A nanobody against a Chloroflexota toxin-antitoxin repressor

The nanobody covered a mixed surface of helices, strands and loops on its target, a cytotoxic translational repressor of a toxin-antitoxin stability system from a Chloroflexota bacterium. Every structure and outcome here was a computed prediction, with no affinity measurement behind it.

Target sequence: MKTPAWSEVEAFCRIDGWVEVDEGRSVDHRYYRLVLDDGAVLETRVSHSGKKTMSPGRWKAILRDQLRVSDSDFWACLRNKKPVERPSTPPDESETEQVPAWAAVVLSTRLKMSPAQIAALGRDQAIQLAREAWSKPPG

Starting nanobody: EVQLVESGGGVVQPGGSLRLSCVASRILSRIAAMAWYRQTPGNQRDWLATIFSDGTTYYADSVKGRFTVSRDNAKNTVYLQMNSLRPEDTALYYCRDNNYGYWGQGTLVTVSS

A model of the two together, with the target as the first chain:
């Protein structure tokens, strides 16, 4: 198993959209935090010794416990300079009565509906009307 | 806590340009990373670009060379300059505060002939 240098882990964190946080605990490490769409917070530590690598066992643990990405996704992120697509915790959308944000934007923009008019629609009616408006763009 | 408001969406011809704005309700200089995404109905949001407070930027290959992200901390605003627009760029565009995971409401860009 190829293991990254710490500088490569840091590059991954920046590309994947992690932000550096000041933990105040260590001069030997930088700390990175990622907030996922479901609100979960991931944290990882990156050694200041950027050219050093780590053991395969430590790398597997970091992937599993901290970064929560596969080895292949980690390297693909570096190659493609694109954040990893992580599975989100599915919202219980079948139980919500709320109009999705995308639908509200389409209805207000293309059909010029007010917030009150959109709120008067049921969720399913708003989605259907927004899809129809999307498929028939203005002139 | 943090509100993000996108603006600048509209209808434009292929080959045209638009500039989107994302105004943050809190001091932008304390937000280390802001990102732009877009979405079409029925699909997940697609990442487009990230800008860090130190000025570092990253772009998706599909927009590299055509889109430019920038930030103006004095105005608490992040911009997305979109040039050489194509019909496939038609989408809802969102900004995101990567520090706290907050999203804006979105602004609609339509590219049609």
């Amino acid at each position: 198993m190829k293991t990254p240098a710490w500088s490569e882990v840091e590059a991954f964190c920046r590309i994947d959209g992690w932000v550096e946080v000041d933990e105040g605990r260590s001069v030997d490490h930088r700390y990175y935090r990622l907030v996922l769409d479901d609100g979960a917070v991931l944290e990882t530590r990156v050694s200041h010794s950027g050219k050093k690598t780590m053991s395969p066992g430590r790398w597997k643990a970091i992937l599993r416990d901290q970064l929560r990405v596969s080895d292949s996704d980690f390297w693909a992120c570096l190659r493609n300079k694109k954040p990893v697509e992580r599975p989100s915790t599915p919202p219980d959308e079948s139980e919500t009565e709320q109009v999705p944000a995308w639908a509200a934007v389409v209805l207000s923009t293309r059909l010029k509906m007010s917030p009150a008019q959109i709120a008067a629609l049921g969720r399913d009616q708003a989605i259907q009307l927004a899809r129809e408006a999307w498929s028939k763009p203005p002139g | 806590e943090v509100q993000l408001v996108e603006s600048g969406g509209g209808v434009v011809q292929p080959g045209g340009s638009l500039r989107l704005s994302c105004v943050a309700s809190r001091i932008l200089s304390r937000i280390a990373a802001m990102a732009w995404y877009r979405q079409t109905p029925g699909n997940q949001r697609d990442w487009l670009a990230t800008i860090f407070s130190d000025g570092t930027t990253y772009y998706a290959d599909s927009v590299k060379g055509r889109f430019t992200v920038s930030r103006d901390n004095a105005k608490n605003t992040v911009y997305l300059q979109m040039n050489s627009l194509r019909p496939e760029d038609t989408a809802l565009y969102y900004c995101r505060d990567n520090n706290y995971g907050y999203w804006g409401q979105g602004t609609l860009v339509t590219v049609s002939s």

Numbering was sequential along each chain, without an antibody scheme. The binder's CDR2 faced target Arg14 and Ile15, its CDR1 and CDR3 met target Val19, and its framework covered target Trp102, Val105 and Trp134. Each variant was made from the best design so far, the incumbent, and compared with it.

The predicted outcome of F52V with N99T was a large loss of engagement. Binder Phe52 had rested against target Arg14, and binder Asn99 against target Val19. Both replacements branch close to the backbone and may have fitted poorly, but no reliable complex emerged to separate their effects.

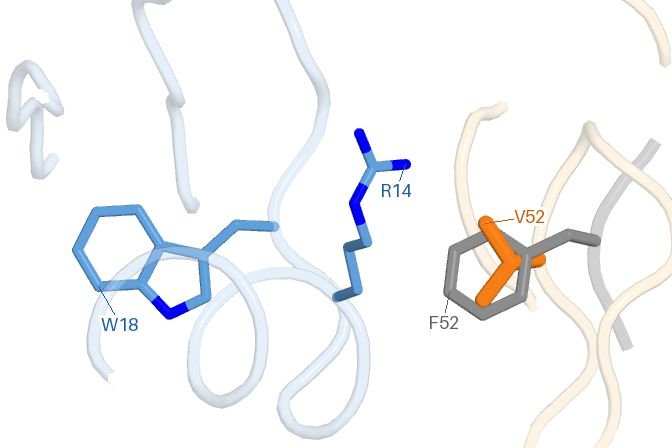
F52V beside target Arg14 and Trp18, with the old side chain gray, the new one orange and target residues blue. Here and below, any dashes link polar atoms that lie close in one sampled model; a bond that most other predictions lack is treated as absent in the text.

With A32T and F52M, the modelled grip was far looser. These edits enlarged binder Ala32 beside target Val19 and removed the ring beside target Arg14. The variant had no dependable placement, so neither edit could be blamed alone.

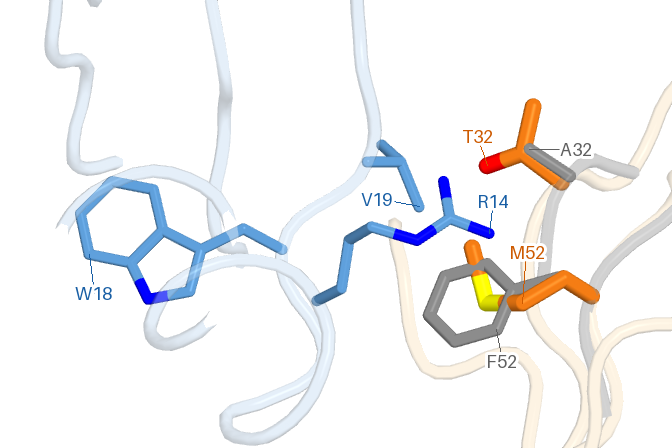
F52M and A32T laid onto the incumbent's pose, near target Arg14, Trp18 and Val19.

With T56W and N99F in place, the binder was expected to bind far worse. Binder Thr56 had hydrogen-bonded to target Arg14, and binder Asn99 had met target Val19. Two bulky rings may have crowded these sites, although the binding mode was too uncertain to tell.

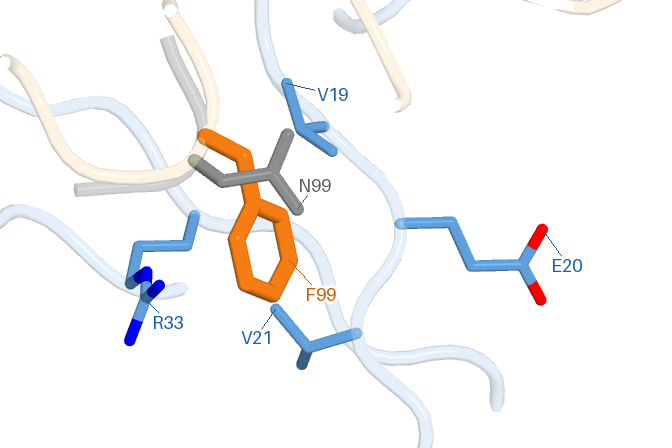
N99F with target Val19, Glu20, Val21 and Arg33.

Applied alone, N98M was predicted to benefit binding. Binder Asn98 had only grazed target Gly17 and Val19, whereas methionine settled against Gly17. Glycine leaves its backbone exposed, and a flexible, nonpolar side chain probably covered it better. This variant became the incumbent.

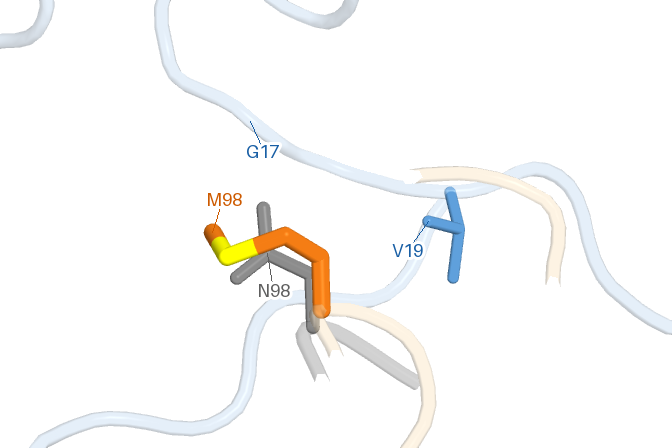
N98M with target Gly17 and Val19.

On the next prediction, N99H with Y100S made binding weaker. Binder His99 still met target Val19 but lacked the backbone hydrogen bond to target Arg33 that Asn99 made in the incumbent. Binder Tyr100 had brushed target Arg33 and Val35, while serine reached only Val35. The missing bond was a plausible cause, though the edits were not separated.

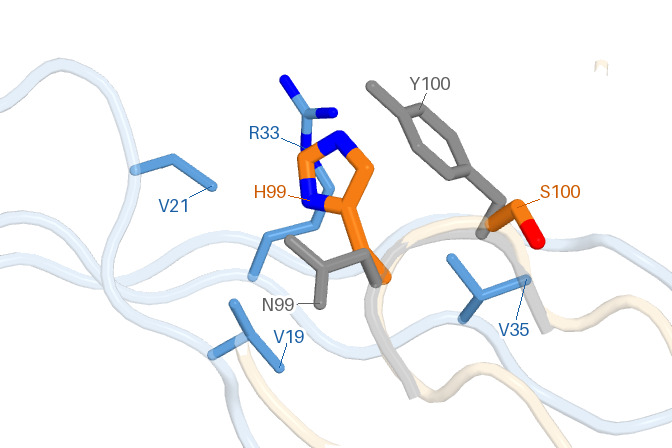
N99H and Y100S with target Val19, Val21, Arg33 and Val35.

The computed effect of N99D with Y100M was positive. Binder Asp99, nearly identical to asparagine in shape, kept both the Val19 contact and the Arg33 backbone bond, and binder Met100 still skimmed target Arg33 and Val35. Elsewhere, binder Trp103 gained a hydrogen bond to target Asp37, and binder Asp46 no longer lay near the like-charged target Glu85. These indirect changes may have helped, and both edits entered the incumbent.

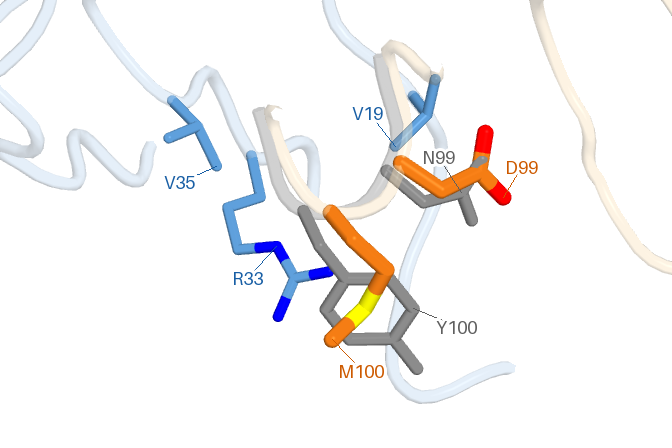
N99D and Y100M with target Val19, Arg33 and Val35.

The predicted outcome of A32S with G101P was a steep loss. Binder Ala32 had lain against target Val19, and binder Gly101 had lightly touched target Val35. Serine added polarity and proline constrained the backbone, either of which might explain why no convincing complex formed.

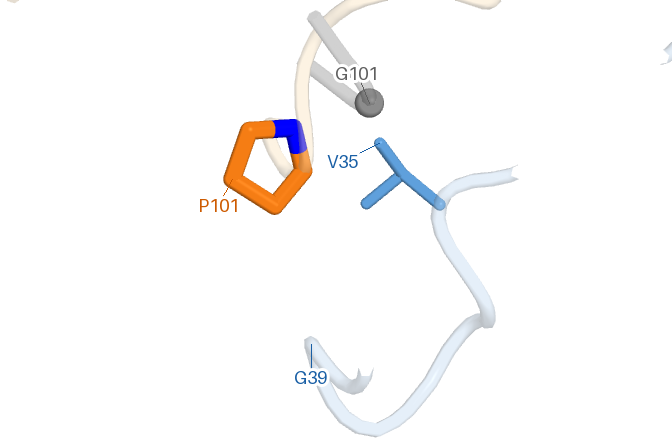
G101P laid onto the incumbent's pose, near target Val35 and Gly39.

The A32T and G101L variant also had a much looser modelled grip. Both edits put larger side chains where small binder residues had faced target Val19 and Val35. Crowding was a reasonable inference, but the new contacts could not be resolved.

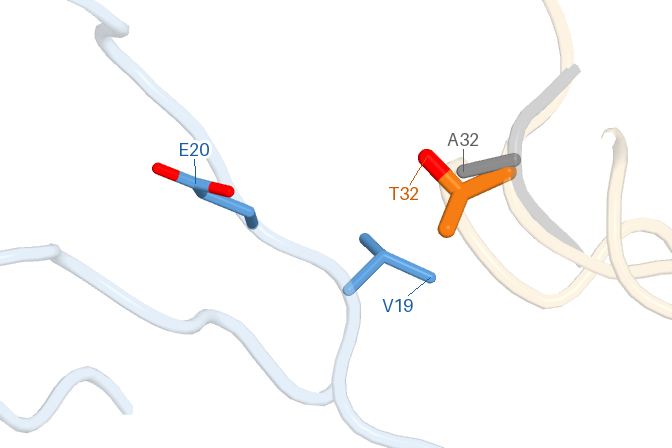
A32T laid onto the incumbent's pose, near target Val19 and Glu20.

Carrying Y58G and R96V, the binder was expected to bind much worse. Binder Tyr58 had leaned on target Ile15 and Lys81, and binder Arg96 had hydrogen-bonded to the backbone of target Val35. Glycine offered no ring and valine no side-chain donor, and the variant found no trustworthy position.

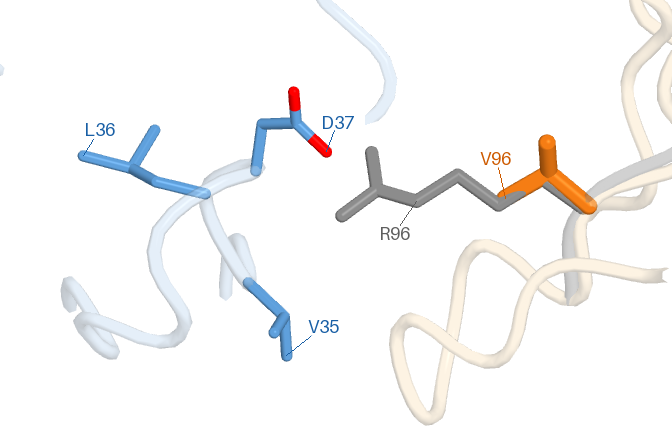
R96V laid onto the incumbent's pose, near target Val35, Leu36 and Asp37.

By itself, A32D was predicted to be highly detrimental. It replaced the binder methyl group against target Val19 with a carboxylate, and the docking became uncertain. Together with the serine and threonine variants, this suggested that the site disliked added bulk or polarity.

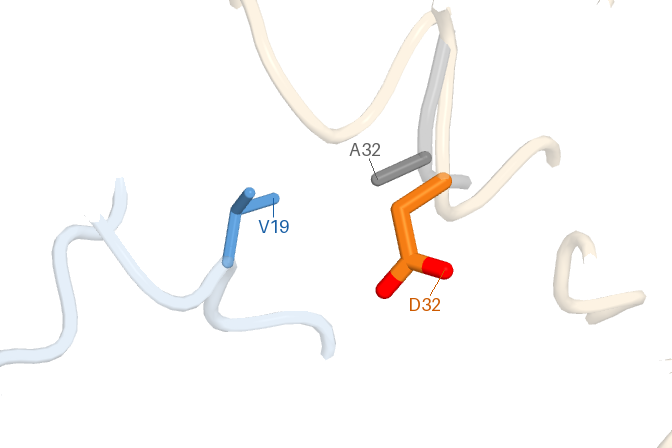
A32D with target Val19.

On prediction, T56V made binding weaker. Valine matches threonine in shape but lacks its hydroxyl, and the binder's hydrogen bond to target Arg14 gave way to a glancing contact. That polar link therefore seemed to matter.

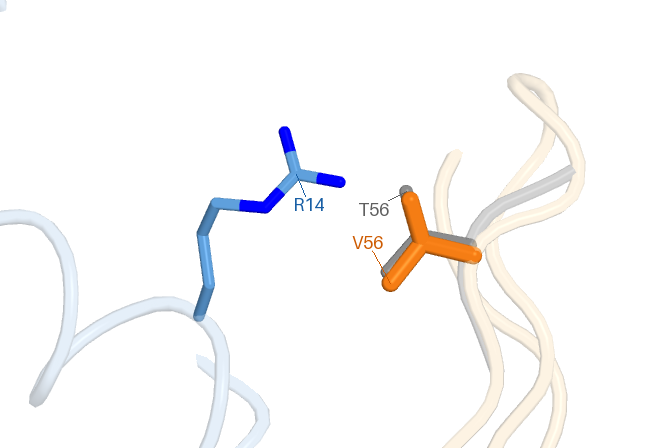
T56V with target Arg14.

The computed effect of D99S with M100R was strongly negative. Binder Asp99 had met target Val19 and Arg33, while binder Met100 had grazed Arg33 and Val35. The pair removed a negative charge and added a positive one near the target's arginine. Repulsion was conceivable, but no credible structure was available to check it.

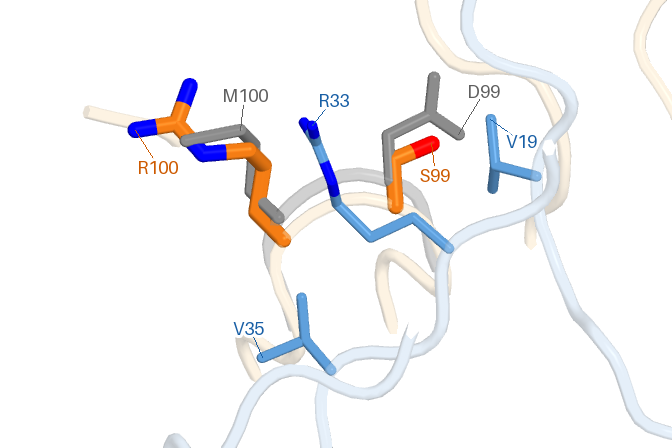
D99S and M100R with target Val19, Arg33 and Val35.

The predicted outcome of D99E was a loss. Binder Glu99 kept the charge and the contact with target Val19, yet the backbone bond to target Arg33 disappeared, as it had with histidine. Side-chain length and shape apparently mattered, since charge alone did not suffice.

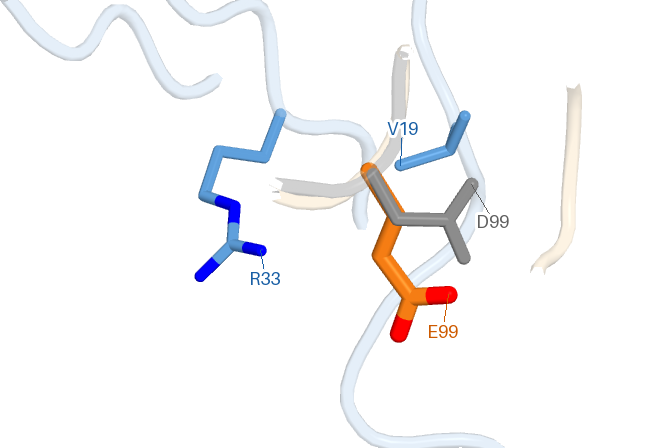
D99E with target Val19 and Arg33.

The G101A variant's modelled grip was far looser. Binder Ala101 pressed more fully on target Val35 than glycine had, but binder Asp99 lost its backbone bond to target Arg33. One methyl group may have displaced the loop, consistent with the proline and leucine variants. More contact at one residue did not mean a better interface.

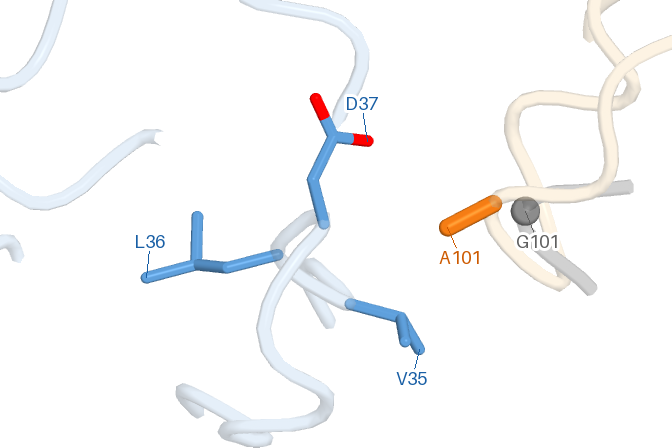
G101A with target Val35, Leu36 and Asp37.

With F52Y and Y59W in place, the binder was expected to bind better. Binder Tyr52 kept its ring against target Arg14 and added hydrogen bonds to the backbones of target Arg14 and Trp18. Binder Trp59, like the tyrosine before it, only skimmed target Lys81. Binder Tyr58 gained contact with Arg14, although binder Asp46 again approached target Glu85. The new hydroxyl was the likeliest explanation, but it was never tested alone. Both edits joined the incumbent.

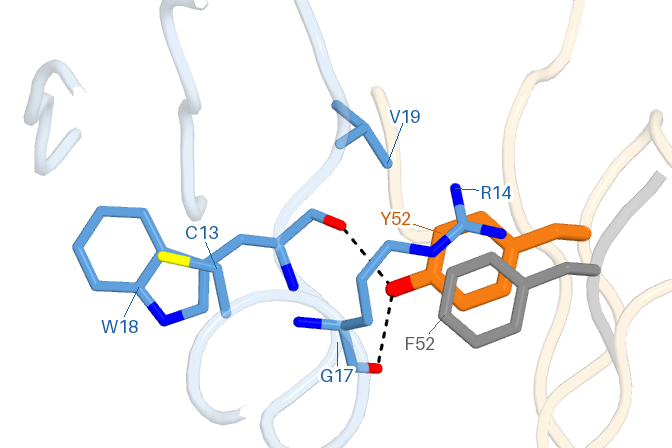
F52Y with target Cys13, Arg14, Gly17, Trp18 and Val19.

Applied together, Y52P and Y58N were predicted to be severely detrimental. Binder Pro52 made no lasting target contact, and binder Asn58 only brushed target Ile15. Target Arg14 also lost its salt bridge with binder Asp54 and its hydrogen bond with binder Thr56, suggesting that the rings had supported a whole network.

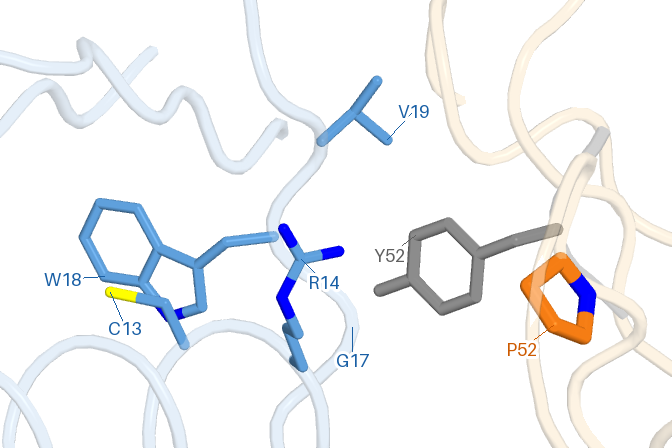
Y52P with target Cys13, Arg14, Gly17, Trp18 and Val19.

The best design overall carried F52Y, Y59W, N98M, N99D and Y100M. It was predicted to bind far better than the start, with a confidently modelled interface.

Final nanobody: EVQLVESGGGVVQPGGSLRLSCVASRILSRIAAMAWYRQTPGNQRDWLATIYSDGTTYWADSVKGRFTVSRDNAKNTVYLQMNSLRPEDTALYYCRDMDMGYWGQGTLVTVSS

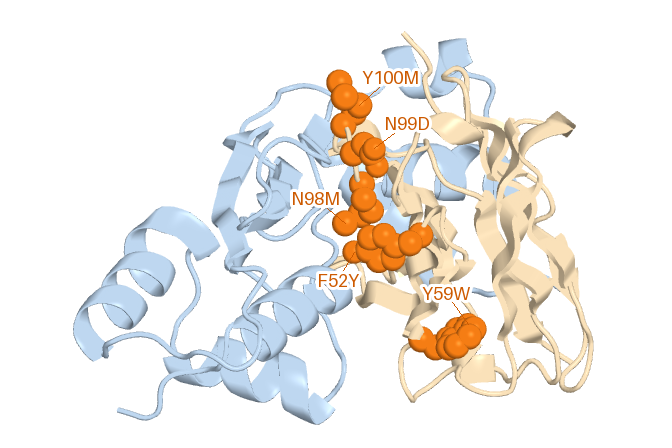
The final complex, with the target pale blue, the binder pale orange and side chains differing from the start as orange spheres.

The predictions favored surrounding target Arg14 with aromatic and polar partners: binder Tyr52 and Tyr58, an acid at 54 and a hydroxyl at 56. Along the target's Gly17, Val19, Arg33 and Val35, they favored methionine at binder position 98, a short aspartate or asparagine at 99, alanine at 32 and glycine at 101. Binder Arg96 and Trp103 supplied polar partners for target Asp37. Binder Pro41, Leu92 and Leu108 gave nonpolar cover to the patch formed by target Trp102, Val105 and Trp134, though those positions were never varied. The predictions disfavored bulk or polarity at binder position 32, any side chain tried at 101, loss of the CDR2 rings or the Thr56 hydroxyl, and edits that broke the backbone bond to target Arg33.